# Side chains at the interface of a minibinder and an AraC-type domain

The target was an AraC-type arabinose-binding/dimerisation domain-containing protein.

Target sequence: MKYQDKAQFEKANVFGKGNPNTAYAQYFKGNSFLNLLLKPGEPFVVANVTFEPGCRNNWHVHHATNGGGQILICTCGEGWYVEEGKEPVSLHEGSVLFIKPEVKHWHGAKKDSYFSHVAVEVPGENTSNEWLEAVSDDEYAKLA

Starting binder: LSPKEQEAVRKAREAFLKLKEAKRKVDELAEEGLYSDAEIQAMYQEVIRTAAQGWLQILKELMQ

Predicted complex (target, then binder):
Amino acid sequence: MKYQDKAQFEKANVFGKGNPNTAYAQYFKGNSFLNLLLKPGEPFVVANVTFEPGCRNNWHVHHATNGGGQILICTCGEGWYVEEGKEPVSLHEGSVLFIKPEVKHWHGAKKDSYFSHVAVEVPGENTSNEWLEAVSDDEYAKLA
Amino acid sequence: LSPKEQEAVRKAREAFLKLKEAKRKVDELAEEGLYSDAEIQAMYQEVIRTAAQGWLQILKELMQ
């Protein structure tokens, strides 16, 4: 289901948007928000990420030599997931992806919907994130 | 994906469906008007905490 109205989306977004994602804002076009779902000091990361319509992150890679990657659980609204060299994937409430390490990708909201997903960071060895080029408005507009 | 990773995806989706059902129940209680705003908020927080713990458990199983 698409959500263009902020109030309707806020009622449906069970985790709430949390706070502006200021620490990573340089790697996003548009406004995103972060809500950490586990207590501080917990060694695992489970967080809800909210995207305003048209908001998306840069191309990026999750590095690891063993384990690693990320599970995305789409909780509200509609979005896009794009891997380098592959057809775009439409995301909706209930979509679940396992993003493997070393896969260049980006994700974000559709132009006509707010979007929210939970990110579950899979622990691994020698993990890091490499942020790459922005997804321009022209490139993004090619998605239906 | 490996069989373990496929199972993690399946379990992650199942935990999300349980979360939606639990949220629906709290929404109904909120609409009835028998509970304070603070009580309803506490119920939503418990739904969120339970879901987050379920996804955390899936991670722990993947690591073993």

All structures, and the effect of every edit, came from a model's predictions and were not measured.

## The middle of helix 2 and the face of helix 1

The first step was W55→E, in the binder's helix 2, where the tryptophan lay against target F15, I73, V118 and V120. The variant scored below the starting design, which remained the baseline. Glutamate kept target I73 and V120 but lost the other two, and its charge probably suited these nonpolar neighbors poorly.

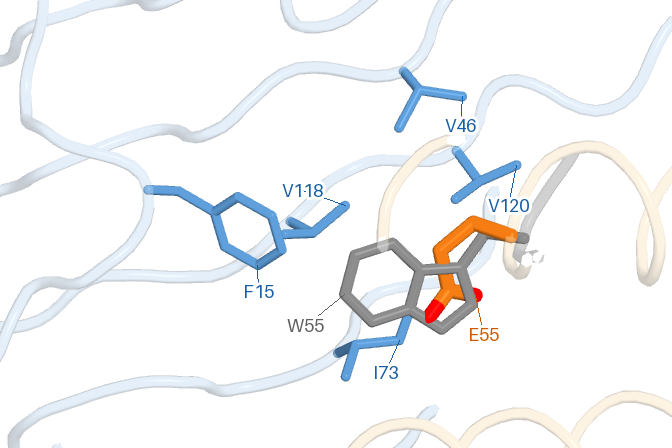
W55→E, with the old side chain in gray, the new one in orange, and target F15, V46, I73, V118 and V120 in blue. Dashes in these pictures mark polar contacts in a single prediction; the discussion ignores those that don't recur across predictions.

The next step combined V9→L in helix 1 with W55→R and L56→V. Alongside the tryptophan's contacts, V9 had touched target V96 and F98, and L56 target F44. By the model, this variant was far less likely to bind. It had no reliable placement on the target. Arginine in a hydrophobic site was a plausible cause, though the edits were not separated.

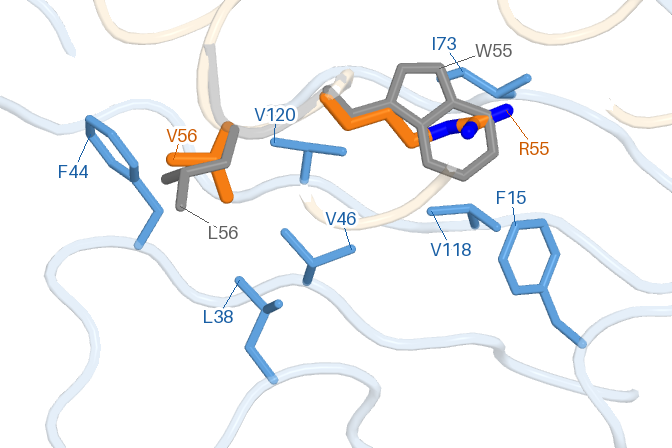
W55→R and L56→V near target F15, L38, F44 and I73.

E5→W, F16→R and K60→L came together. Binder E5 had rested on target F98 and formed a salt bridge with target K100. F16 had covered target I73, T75, E93 and G94, while K60 only grazed target F44. The set was predicted to impair binding severely. No dependable pose emerged, perhaps because a charge pair and a broad aromatic contact were removed at once.

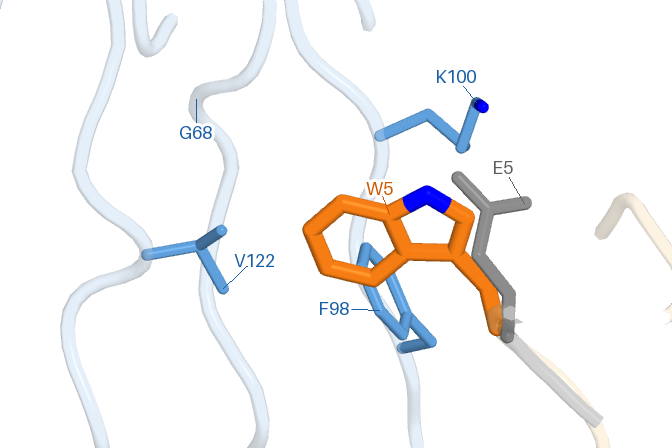
E5→W near target F98, K100 and V122, with the variant overlaid on the baseline pose.

W55→F put a smaller ring where tryptophan met target F15, I73, V118 and V120. The edit was predicted to improve binding and entered the baseline. Phenylalanine exchanged target V120 for V46 and kept the rest, while binder A51 now reached target F15. The smaller ring may have let the helix settle more comfortably while keeping the site nonpolar.

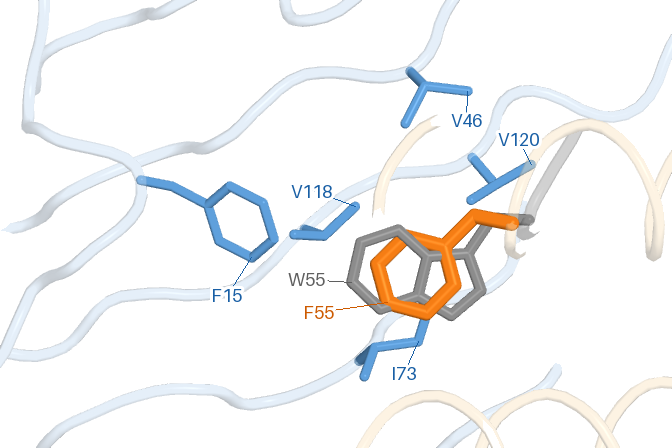
W55→F among target F15, V46, I73, V118 and V120.

## The binder's ends, around target F98 and P123

L59→D replaced a helix 2 leucine that contacted target F44, V120, V122 and P123. It scored below the new baseline. Aspartate retained only target F44 and P123. It was probably too short to reach the valines, and a carboxylate is costly to pull out of water without a polar partner.

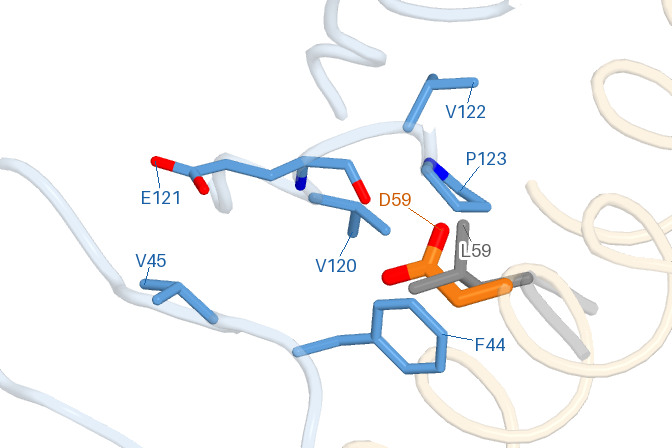
L59→D beside target F44, V120, V122 and P123.

V9→F, A51→I and L62→G altered both helices. V9 had touched target V96 and F98, A51 target F15, and L62 target F98 and V122. The model rated the variant much less likely to bind. The binder shifted: F9 kept only target V96, positions 51 and 62 made no lasting contact, and binder L1 and E5 left target F98. New contacts with target V14 and L37 evidently did not compensate. Extra bulk at two sites and a helix-weakening glycine could each have contributed.

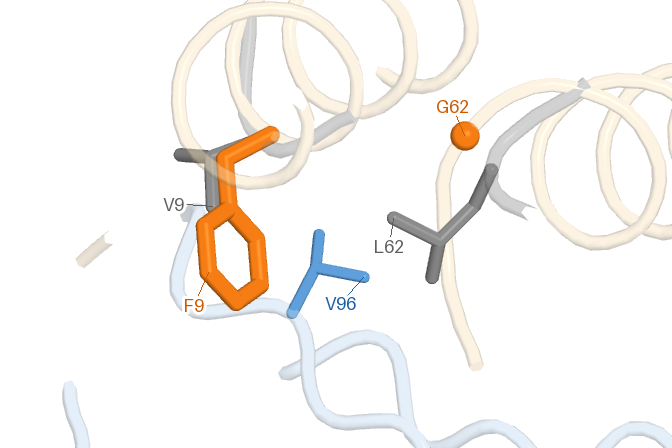
V9→F and L62→G with target V96, the baseline binder overlaid on the variant's pose.

E5→L, V9→L and K23→Q all lay in helix 1. E5 had met target F98 and K100, V9 target V96 and F98, and K23 target A12 and V14. This combination scored far below the baseline, and the model could not settle on a pose. Leucine could not preserve the salt bridge at position 5, which offered one possible explanation.

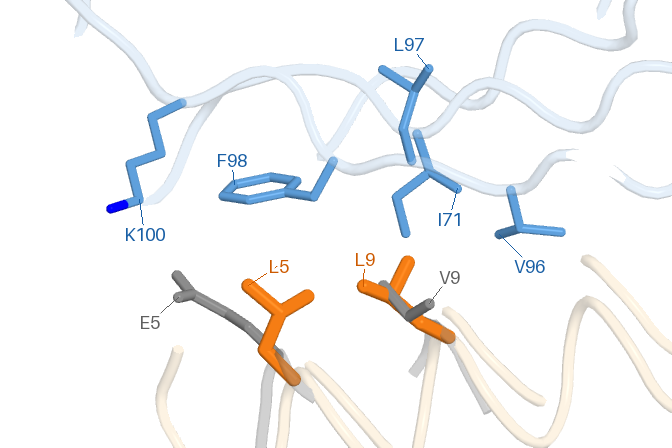
V9→L and E5→L near target V96, F98 and K100.

E5→V alone replaced the glutamate that lay on target F98 and paired with target K100. Predicted binding was greatly impaired. Valine still touched F98 but lost K100, and binder V9 and L62 both came away from F98. The salt bridge may therefore have helped hold both ends of the binder in position.

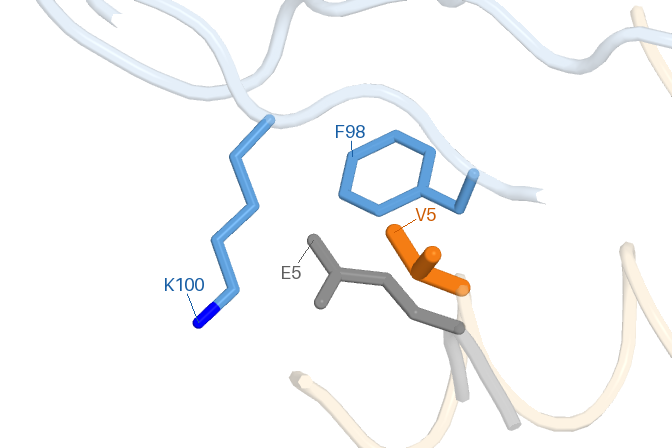
E5→V beside target F98 and K100.

In helix 2, F55→N was joined by K60→H and L62→Y. F55 had sat among target F15, V46, I73 and V118, K60 had brushed target F44, and L62 had met target F98 and V122. Binding became far less likely, by the model, and the pose was too uncertain to read. A small polar amide seemed a poor substitute for the ring, but its share of the effect was unknown.

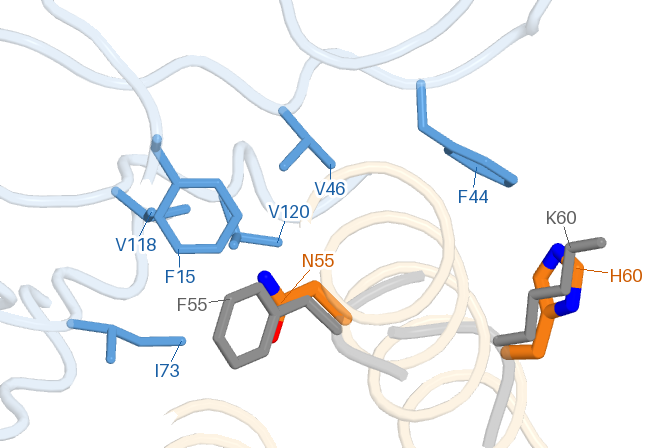
F55→N and K60→H near target F15, F44, I73 and V118.

E5→W was then made by itself, again removing the glutamate next to target F98 and K100. It scored far below the baseline, with no trustworthy pose. Since both a small and a large hydrophobic residue had fared badly here, the glutamate's charge and flexible reach probably mattered more than added nonpolar surface.

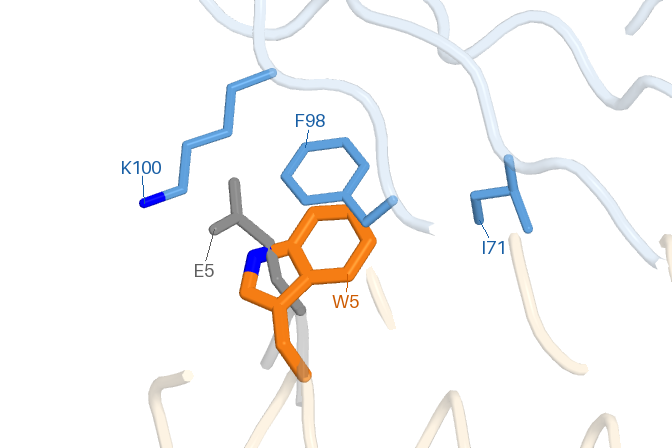
E5→W with target I71, F98 and K100.

## The surface around target I73 and F15

A12→R, F16→W and L19→A ran along one face of helix 1. Binder A12 had touched target I73, F16 target I73, T75, E93 and G94, and L19 target F15. Together they were predicted to impair binding heavily. The model found no convincing placement, possibly because two enlarged side chains crowded the surface around target I73.

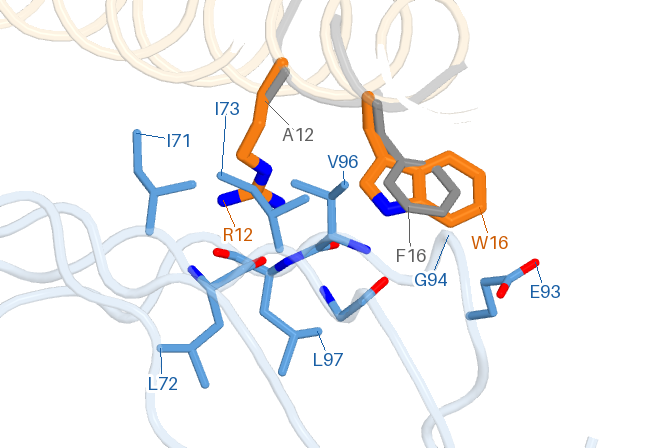
F16→W and A12→R near target I73, E93, G94 and V96, with the variant overlaid on the baseline pose.

A51→V added two methyl groups to the helix 2 alanine facing target F15. The variant scored far below the baseline. Valine still touched F15, binder L56 lost target L38, and binder L19 and F55 gained target V14 and V120, respectively. These modest changes did not explain so large an effect, though valine's branching might have fitted a close helical contact poorly.

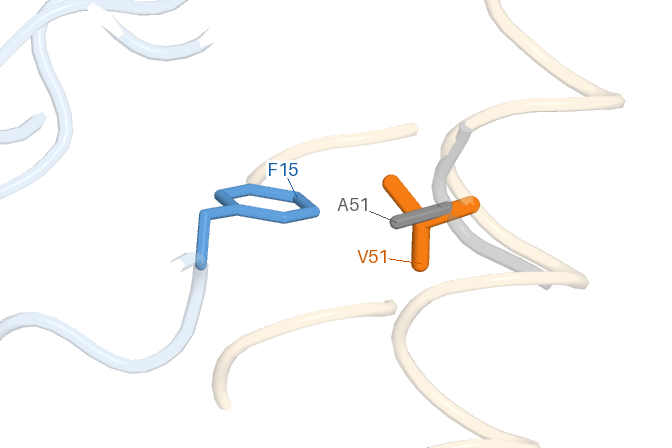
A51→V opposite target F15.

F55→H exchanged the ring touching target F15, V46, I73 and V118 for a smaller, more polar one. By the model, this made the design less likely to bind. Histidine lost F15 but held the other three, suggesting that it reproduced part of phenylalanine's shape without enough of its hydrophobic surface.

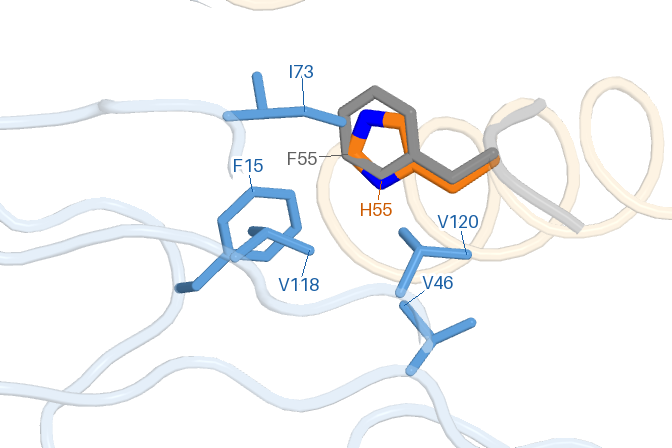
F55→H among target F15, V46, I73, V118 and V120.

A12→V enlarged the helix 1 alanine resting on target I73. The predicted damage to binding was large, and no pose could be trusted. The helix probably approached the target strand too closely here to admit a branched side chain.

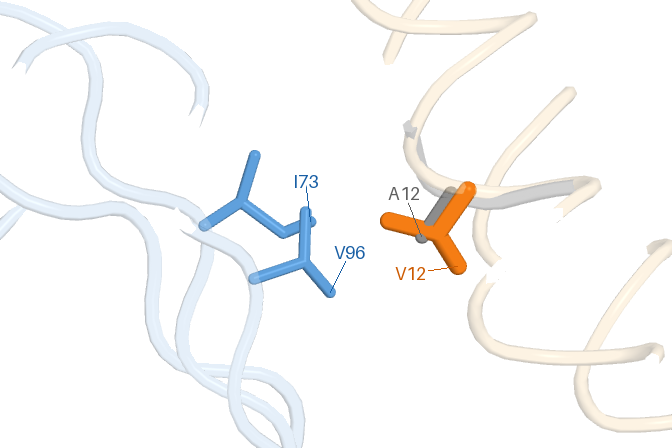
A12→V beside target I73 and V96.

F55→R placed a long, positively charged side chain where the ring had met target F15, V46, I73 and V118. It scored far below the baseline, and the binder's position was left unresolved. As with glutamate earlier, the likely difficulty was burying a charge among hydrocarbon side chains.

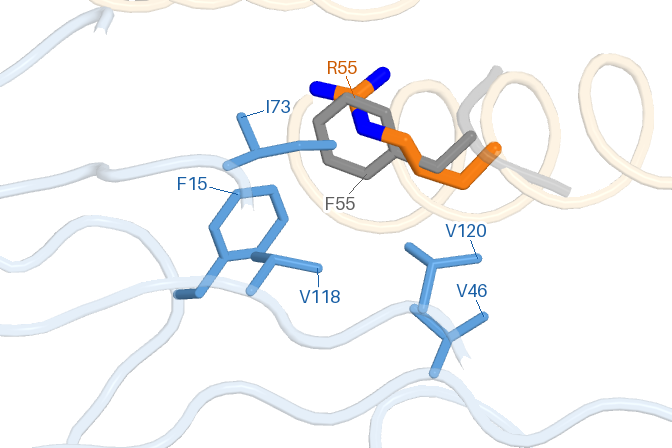
F55→R with target F15, V46, I73, V118 and V120.

## The target's loops and the middle of helix 1

L1→R, L19→P and L59→F replaced three leucines. L1, in the binder's opening loop, had touched target F98 and K100. L19 had met target F15, and L59 target F44, V120, V122 and P123. The model judged the result much less likely to bind and gave no reliable complex. Proline, which lacks the backbone hydrogen bond donor a helix uses, was a reasonable suspect, but the other edits could not be cleared.

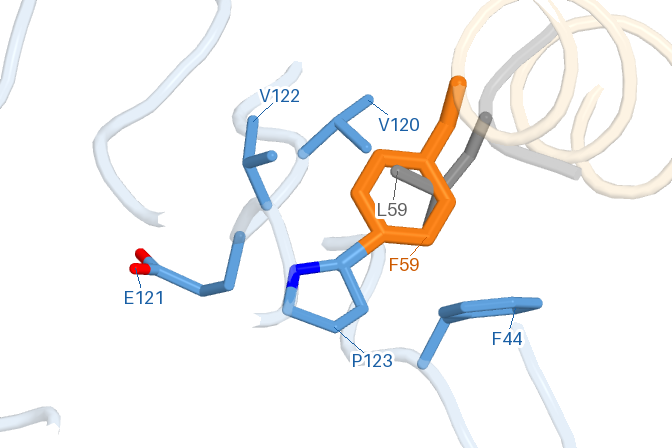
L59→F near target F44, V120, V122 and P123.

L19→A, R49→D and L56→V followed. L19 had touched target F15 and L56 target L38 and F44, while R49, in helix 2, had no consistent target partner. The variant scored above the baseline, and all three edits were carried forward. A19 only skimmed target V14 and F15, D49 stayed clear of the target, and V56 kept both partners.

Elsewhere, binder K20 gained packing against target E93, K23 a hydrogen bond to the backbone of target K11, and F55 a contact with target V120. Binder K23 lost target A12, and I48 lost target V14. Smaller side chains may have eased the fit, or the charge reversal may have helped indirectly, but no single edit could be credited.

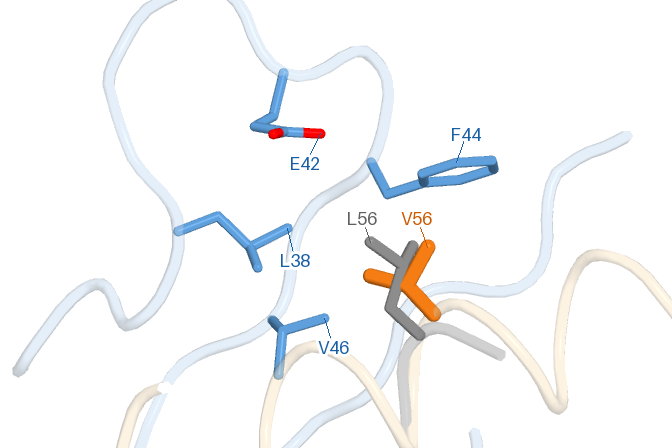
L56→V beside target L38, E42, F44 and V46.

L1→A, F16→D and A19→S were made on that baseline. L1 had lain against target F98 and K100, F16 had spanned target I73, T75, E93 and G94, and A19 had lightly met target V14 and F15. The edits were predicted to impair binding sharply. The binder moved, bringing D16 to target P43 and F44 and leaving A1 and S19 without stable contacts. Binder R13 lost its hydrogen bond to the backbone of target G94. Removing the ring plausibly unseated helix 1, although that edit was not isolated.

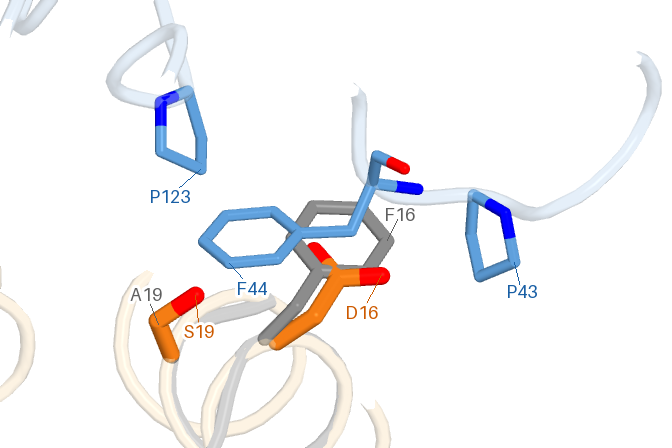
F16→D and A19→S with target P43, F44 and P123, the baseline binder overlaid on the variant's pose.

A12→S added a hydroxyl to the binder alanine touching target I73. It scored about level with the baseline and was not kept. Serine preserved the contact. Set beside the valine result, this suggested that small size mattered more here than strict hydrophobicity.

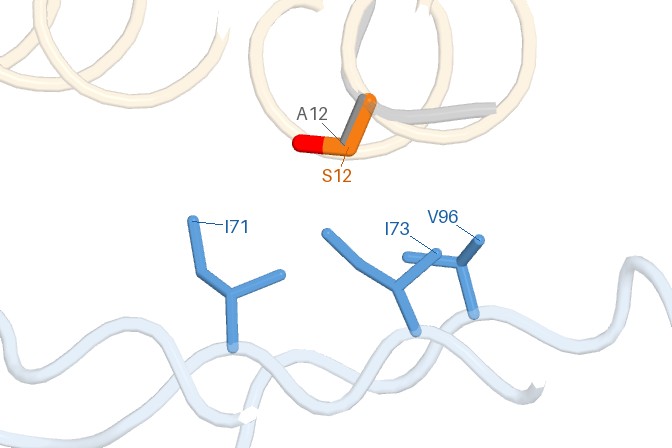
A12→S near target I71, I73 and V96.

## The whole interface

The best design carried W55→F, L19→A, R49→D and L56→V, and by the model it was far more likely to bind than the starting binder.

Its sequence: LSPKEQEAVRKAREAFLKAKEAKRKVDELAEEGLYSDAEIQAMYQEVIDTAAQGFVQILKELMQ

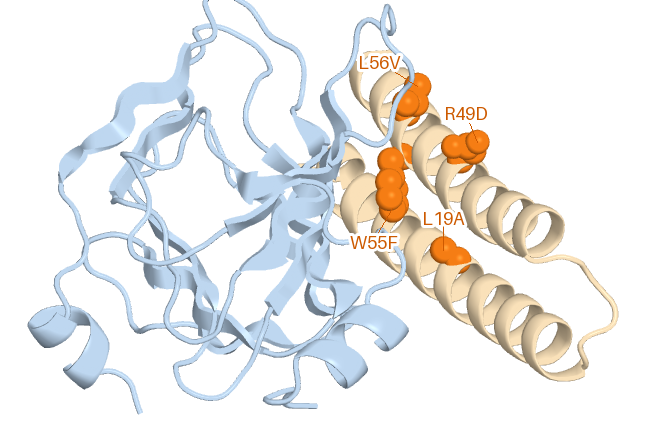
The whole complex, with the target pale blue, the binder pale orange and the side chains that differ from the start as orange spheres.

The predictions favored two helices laying nonpolar side chains across the target's strands and neighboring loops. At binder position 55, facing target F15, I73, V118 and V120, phenylalanine did best, ahead of tryptophan, histidine and residues of either charge. Position 59 favored leucine over aspartate against target F44, V120, V122 and P123. Binder V9, F16 and L62 extended the nonpolar face, though they were only ever edited alongside other residues. Smaller side chains at 19 and 56 were favored as a set with aspartate at 49.

Among the polar contacts, the clearest preference was for glutamate at binder position 5, paired with target K100. The best model also held a salt bridge from binder K20 to target E93, and hydrogen bonds from binder R13 and K23 to the target backbone. Two positions favored small residues: alanine or serine at 12, against target I73, and alanine at 51, against target F15. The predictions argued against branched side chains at those two sites, charge at 55 or 59, and trading the salt bridge at 5 for hydrophobic bulk.